# A nanobody against a Peptoniphilus kinase

The target is a non-specific serine/threonine protein kinase from Peptoniphilus.

Target sequence: MKVIKLNIPKEPQFFSSVRLLTSGLLMSYQLDFDQIEDVKAAVNEGLNIAMKHDCSLDIDLEYRISEEKVEIEISGFCPNVTDETSEETELAKTIINCLVDESRIEEDKLQLIINLV

Starting nanobody, numbered sequentially rather than by an antibody scheme: QVQLQESGGGLVQAGGSLRLSCAASEHIFNNYALGWFRQAPGKEREFVAAIGRSGGSTYYADSVKGRFTISRDNAKRTQYLQMSSLKPEDTAVYYCAAALYARMLNNPILIEYWGQGTQVTVSS

Backbone model:
Amino acid sequence: MKVIKLNIPKEPQFFSSVRLLTSGLLMSYQLDFDQIEDVKAAVNEGLNIAMKHDCSLDIDLEYRISEEKVEIEISGFCPNVTDETSEETELAKTIINCLVDESRIEEDKLQLIINLV
Amino acid sequence: QVQLQESGGGLVQAGGSLRLSCAASEHIFNNYALGWFRQAPGKEREFVAAIGRSGGSTYYADSVKGRFTISRDNAKRTQYLQMSSLKPEDTAVYYCAAALYARMLNNPILIEYWGQGTQVTVSS
């Protein structure tokens, strides 16, 4: 298992760096261009949600890569982020759920799972 | 202004084949994933097939896998649905659809553009 960690300020100018890292990490696996673009879009939606939270000044990303799957964990959310009062946030969750194999919001983080097998 | 235009629907006997076409505007064709939905009488609109912007990723509903093939023709800015081994259960209005990503075409709420629909009728 390989683990890659990234910490960025909560500023939109760093989102492109995250997308480039995500693309670079996934290019050597059995994912085609459209699948990699799906993952990048899901990560970007996760970053957009985290930007709406002001309990922290930064975002932590952790990529966990094994033979079976890629797990991407995005932090920087306020605790108990399961509150669904925003229509914009609900749409973003729906989009994320379509773009990856599994997604979960737990406590203060978003977890994305992409199957490699 | 028409963004997606379906054609090729009609009446066909069970076991037969039919090819649907959807011409897309330059903007939609170049920037969106494309796909098909269908709606049988008294039923909800259901996903049929989707193809990614690059043409590499394709997705099919279980009920049509192995019988239907989706493709893109860049020169004509047109997507196609080749339907083979047609069954009476395939009778429906078929809609061309567009969304930013192919996996989003599995959820009607995420569809940004719809065509007008074309009728496919499969007689037994």

All structures and binding effects here are computed predictions, not laboratory measurements.

## CDR2 and the target's D34

I'd call the binder substitution S57->R a predicted loser against the starting design. S57, in CDR2, hydrogen-bonds to target D32 and rests against target D34, with a backbone hydrogen bond there too. The arginine variant cannot be placed reliably on the target, so I suspect that space matters more here than complementary charge.

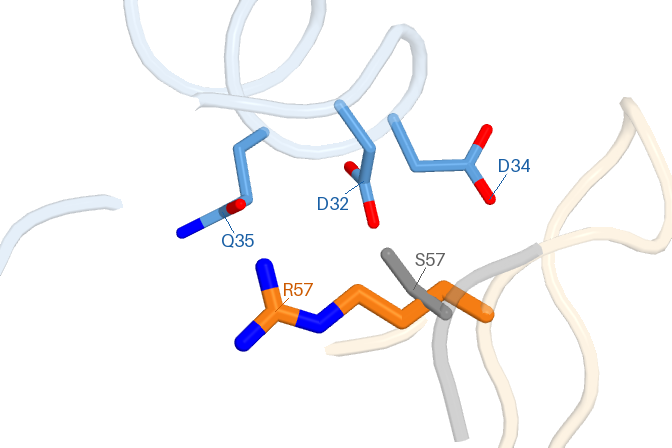
Binder S57->R beside target D32, D34 and Q35, with the old side chain gray, the new one orange and target residues blue. Each close-up shows one of several predicted models, with close polar atoms joined by dashes; the text counts only contacts that most of the models share.

The predicted effect of G52->L is reduced target engagement. Binder G52 only grazes target D34, and with leucine the binding mode becomes uncertain. The loop may have no room for a branched side chain there.

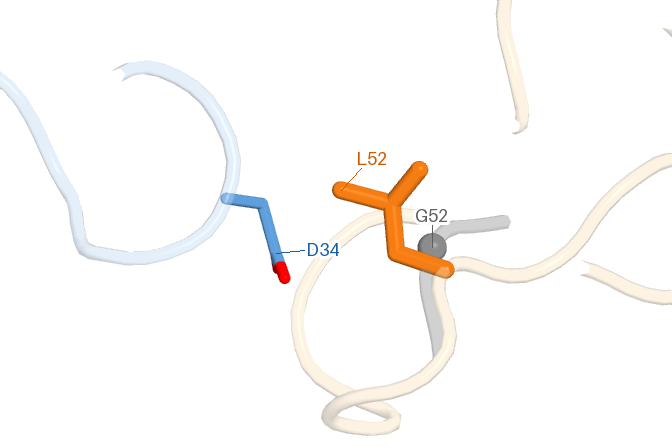
Binder G52->L beside target D34.

The G55->S variant is modelled to bind less tightly than the starting design. Binder G55 also just brushes target D34, yet even serine leaves no convincing complex. Glycine allows backbone angles that other residues resist, which this loop may need.

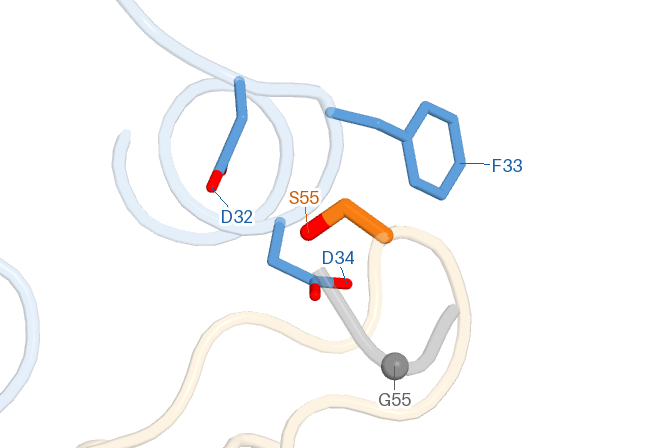
Binder G55->S, laid onto the earlier design's pose, with target D32, F33 and D34.

Where S54->R is made, predicted affinity slips. Binder S54 hydrogen-bonds to target D34, whereas the arginine candidate finds no dependable fit. Again, a positive charge near the aspartate is not enough.

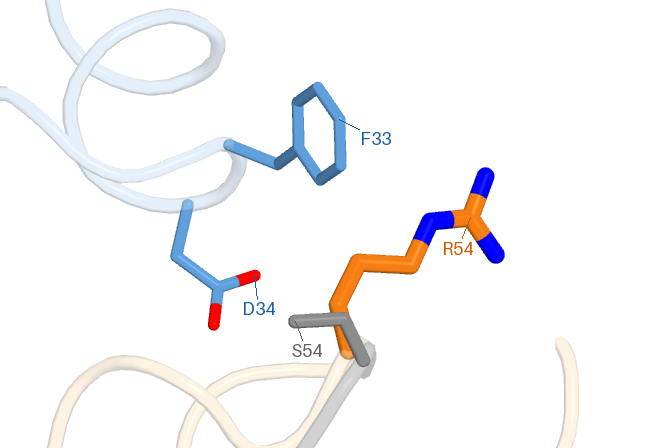
Binder S54->R beside target F33 and D34.

I'd call Y59->H a loser for predicted binding. Binder Y59 lies at the fringe of target Q35 and D38, and histidine leaves the docking in doubt. Such light contacts don't explain the loss.

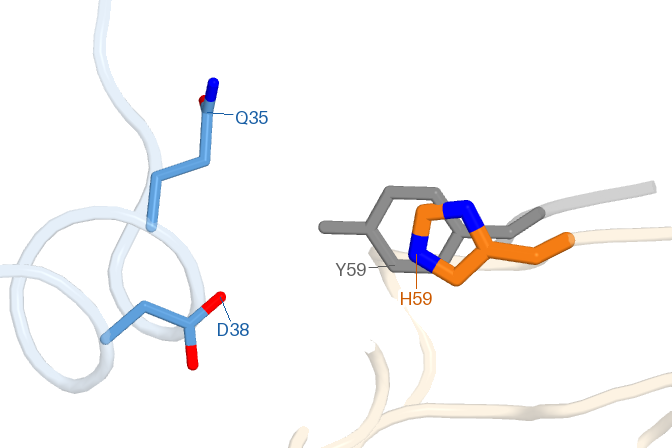
Binder Y59->H beside target Q35 and D38.

With S54->Y, computed target engagement improves on the starting design. Serine's hydrogen bond to target D34 gives way to a backbone one, and the tyrosine lies against target F33 and D34. Binder R53, G55 and G56 also gain backbone hydrogen bonds to that aspartate. My reading is that the ring settles the loop around the carboxylate. This candidate becomes the current lead.

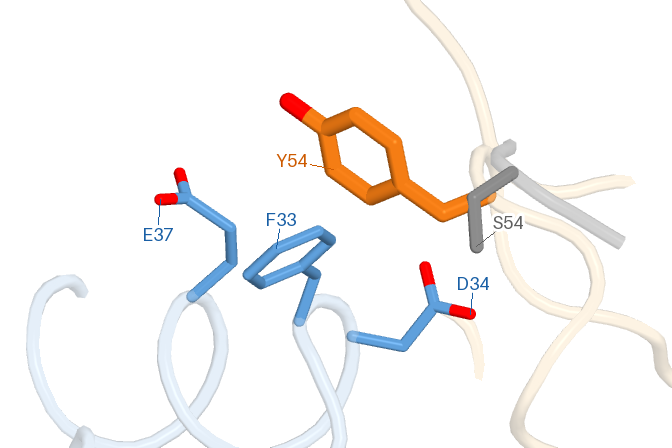
Binder S54->Y beside target F33, D34 and E37.

## CDR2 and CDR3 across the target's helices

The G55->N/R103->F/L110->Q variant is predicted to bind far less tightly than the current lead. In the lead's CDR3, R103 lies against target D38, L99 and V100, hydrogen-bonds to the backbone of target C98 and V100, and forms a salt bridge with target D101. Binder L110 covers target T94, I95 and C98, while binder G55 has its backbone bond to target D34. No trustworthy complex emerges afterward. Phenylalanine cannot supply arginine's polar bonds, and glutamine seems ill suited to a largely nonpolar patch, but I can't apportion the blame.

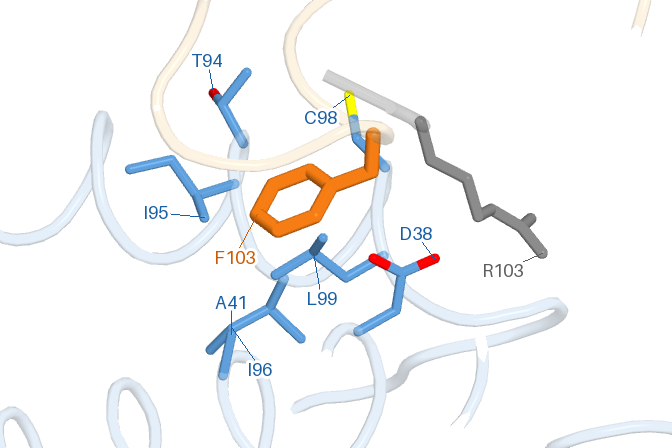
Binder R103->F, laid onto the earlier design's pose, with target residues including D38, I95, C98 and L99.

Where Y54->L is made, expected affinity falls sharply. The ring against target F33 and D34 is gone, and the binder has no clear placement. Hydrophobicity alone apparently cannot replace a flat aromatic face.

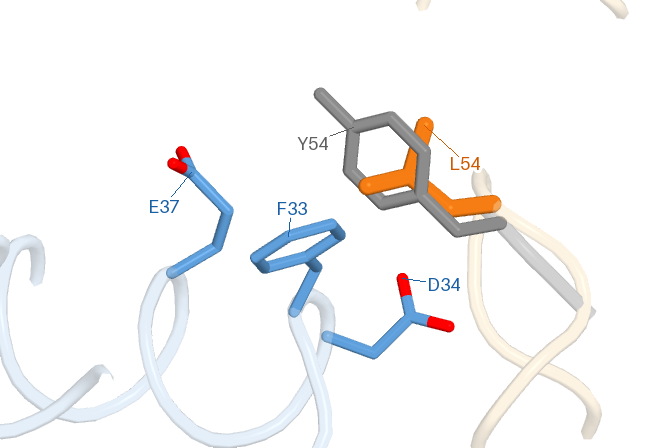
Binder Y54->L beside target F33, D34 and E37.

I'd call R53->L/G55->N/S57->Q a heavy loser for predicted binding. All three original residues make backbone hydrogen bonds to target D34; R53 also pairs with the charge of target E37, and S57 bonds to target D32. The candidate has no reliable docking. Losing the salt bridge or crowding the loop could each be responsible.

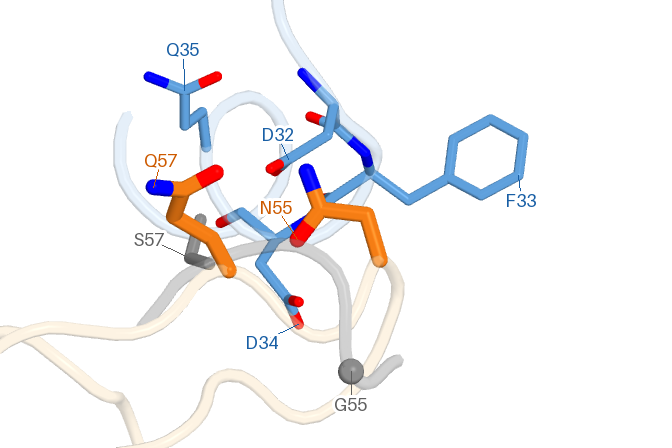
Binder S57->Q/G55->N, laid onto the earlier design's pose, with target D32, F33, D34 and Q35.

The predicted effect of G55->S, now alongside Y54, is weaker engagement than the current lead's. Serine keeps glycine's backbone hydrogen bond to target D34, so the contacts don't account for the drop. A conformational preference for glycine would fit both serine results.

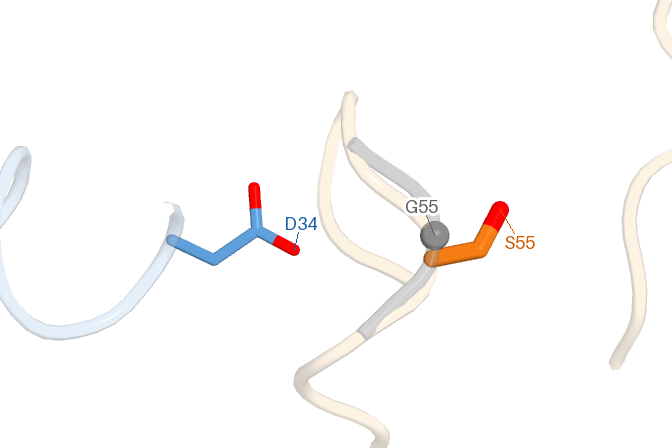
Binder G55->S beside target D34.

The R103->H variant is modelled to bind far less tightly than the current lead. Arginine spans from target D38 to D101, bonding to backbone at C98 and V100, and with histidine the complex is no longer well defined. Histidine is shorter and mostly neutral, so this single substitution suggests that reach and charge matter here.

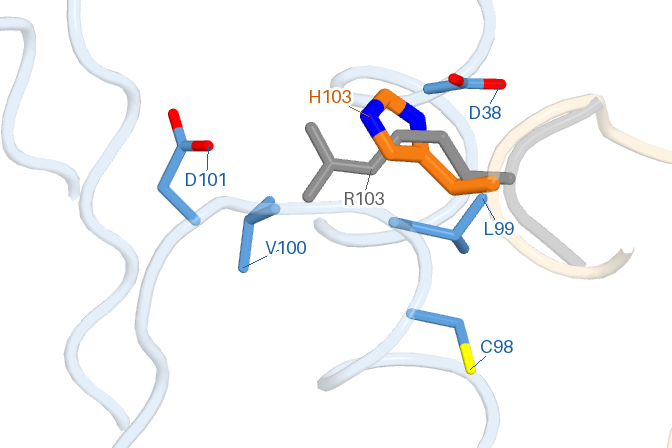
Binder R103->H beside target D38, C98, L99, V100 and D101.

Where Y54->K is made, computed affinity drops steeply. Tyrosine's packing against target F33 and D34 gives way to an uncertain arrangement. Despite the nearby acids, a flexible cation seems a poor stand-in for the ring.

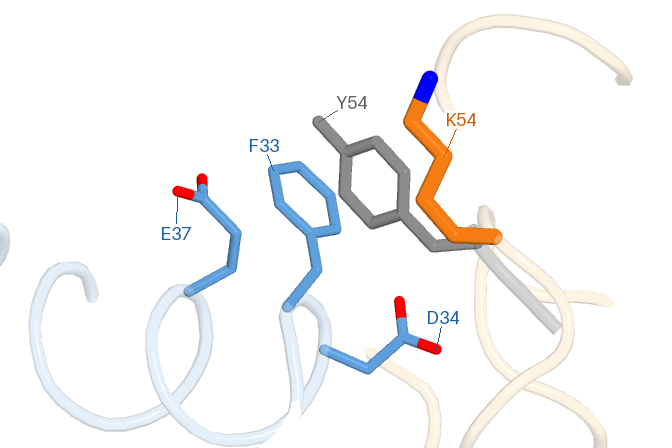
Binder Y54->K beside target F33, D34 and E37.

I'd expect Y54->R/S57->Y/M104->A to lose badly at binding the target. It removes the ring beside target F33, puts bulk where serine bonds to target D32, and trims the CDR3 methionine that touches target I95. No credible fit remains. Arginine at binder position 54 has already fared poorly, but any of these substitutions could contribute.

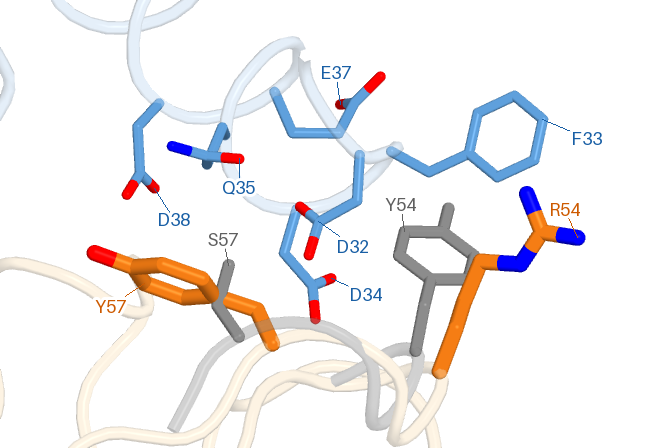
Binder S57->Y/Y54->R with target residues including D32, F33, D34 and E37.

With R53->K/S57->Y/Y101->K, predicted engagement is greatly reduced. In the current lead, R53 pairs with target E37, S57 bonds to target D32 and D34, and Y101 in CDR3 nestles against target E37, A41 and L99. The variant cannot be positioned with confidence. Lysine may suit the partly nonpolar site of Y101 poorly, though its effect is not isolated.

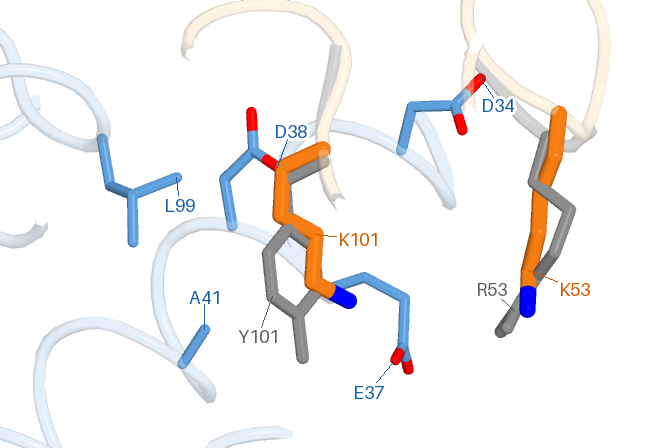
Binder Y101->K/R53->K beside target D34, E37, D38, A41 and L99.

The Y54->F variant is predicted to bind about as tightly as the current lead. Phenylalanine preserves both the packing against target F33 and D34 and the backbone hydrogen bond to D34. The ring therefore looks important and the hydroxyl dispensable. The lead keeps Y54.

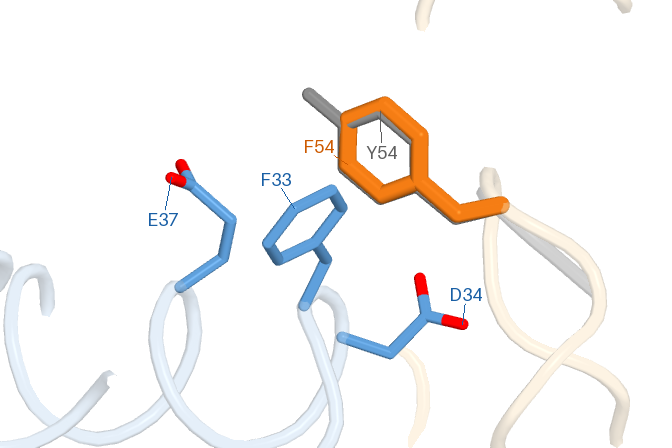
Binder Y54->F beside target F33, D34 and E37.

## The surfaces around target L99 and F33

Where M104->L is made, predicted affinity climbs. Methionine touches target I95, while leucine reaches both I95 and L99, although binder L110 loses contact with target C98. The branched side chain plausibly fits this nonpolar helix face better. L104 joins Y54 in the current lead.

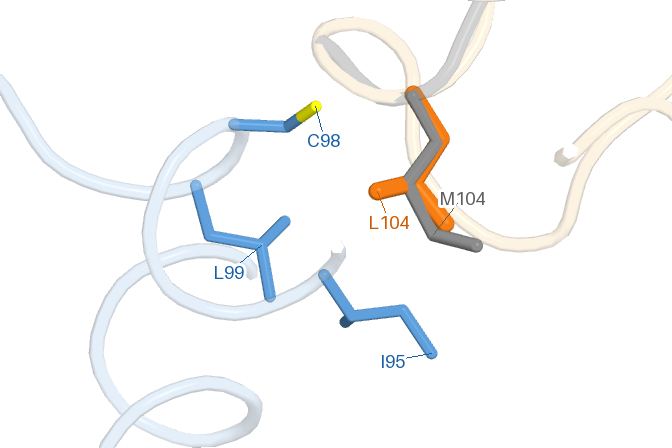
Binder M104->L beside target I95, C98 and L99.

I'd call G56->L/S57->A/N106->L a winner for predicted binding, and all three substitutions are kept. Binder L56 retains glycine's backbone bond to target D34 and adds packing against target D32 and F33. Binder A57 gives up serine's hydrogen bonds to target D32 but keeps its packing and backbone bond with D34. In CDR3, position 106 only skims target C98, before and after.

Elsewhere, binder A102 and R103 gain backbone hydrogen bonds to target D38, and binder L110 regains target C98. The new packing by L56 is a tempting explanation, but no candidate separates it from the other two substitutions.

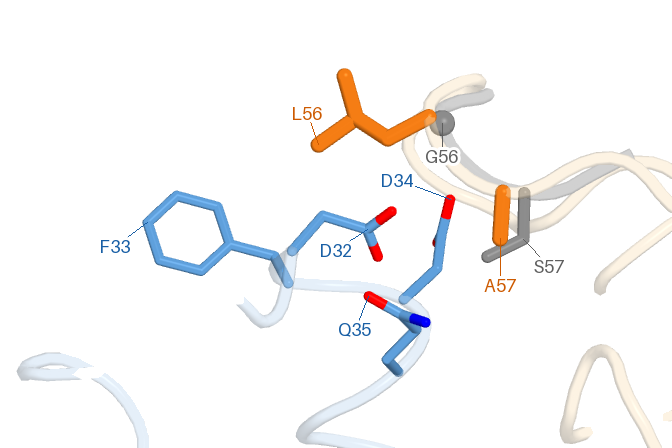
Binder S57->A/G56->L beside target D32, F33, D34 and Q35.

## The whole interface

The best design overall carries S54->Y/G56->L/S57->A/M104->L/N106->L and is predicted to bind far better than the start, with a confidently modelled interface.

Final sequence: QVQLQESGGGLVQAGGSLRLSCAASEHIFNNYALGWFRQAPGKEREFVAAIGRYGLATYYADSVKGRFTISRDNAKRTQYLQMSSLKPEDTAVYYCAAALYARLLLNPILIEYWGQGTQVTVSS

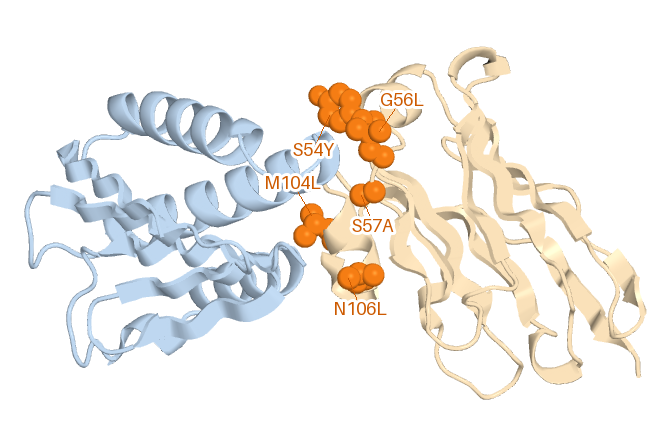
The whole final complex, with the target pale blue, the binder pale orange and side chains that differ from the start as orange spheres.

The predictions favor a CDR2 that holds target D34 through backbone hydrogen bonds from binder positions 53 to 57. Position 54 does best with an aromatic ring, tyrosine or phenylalanine, against target F33. Glycine is preferred over the replacements tried at binder 52 and 55, whereas 56 accommodates leucine. Position 57 appears to want a small residue, serine or alanine.

In CDR3, they favor arginine at 103, reaching target D101 and the backbone just before it, and leucine at 104, which ends up against target C98 and L99. The best design also keeps Y101 against target E37, A41 and L99, and L110 against target T94, I95 and C98, though neither is varied alone.

They argue against nonaromatic residues at binder 54, bulk at 57, and histidine at 59 or 103. They also discourage adding positive charge simply because this surface is acidic: every candidate that introduces an arginine or lysine is predicted to bind more weakly.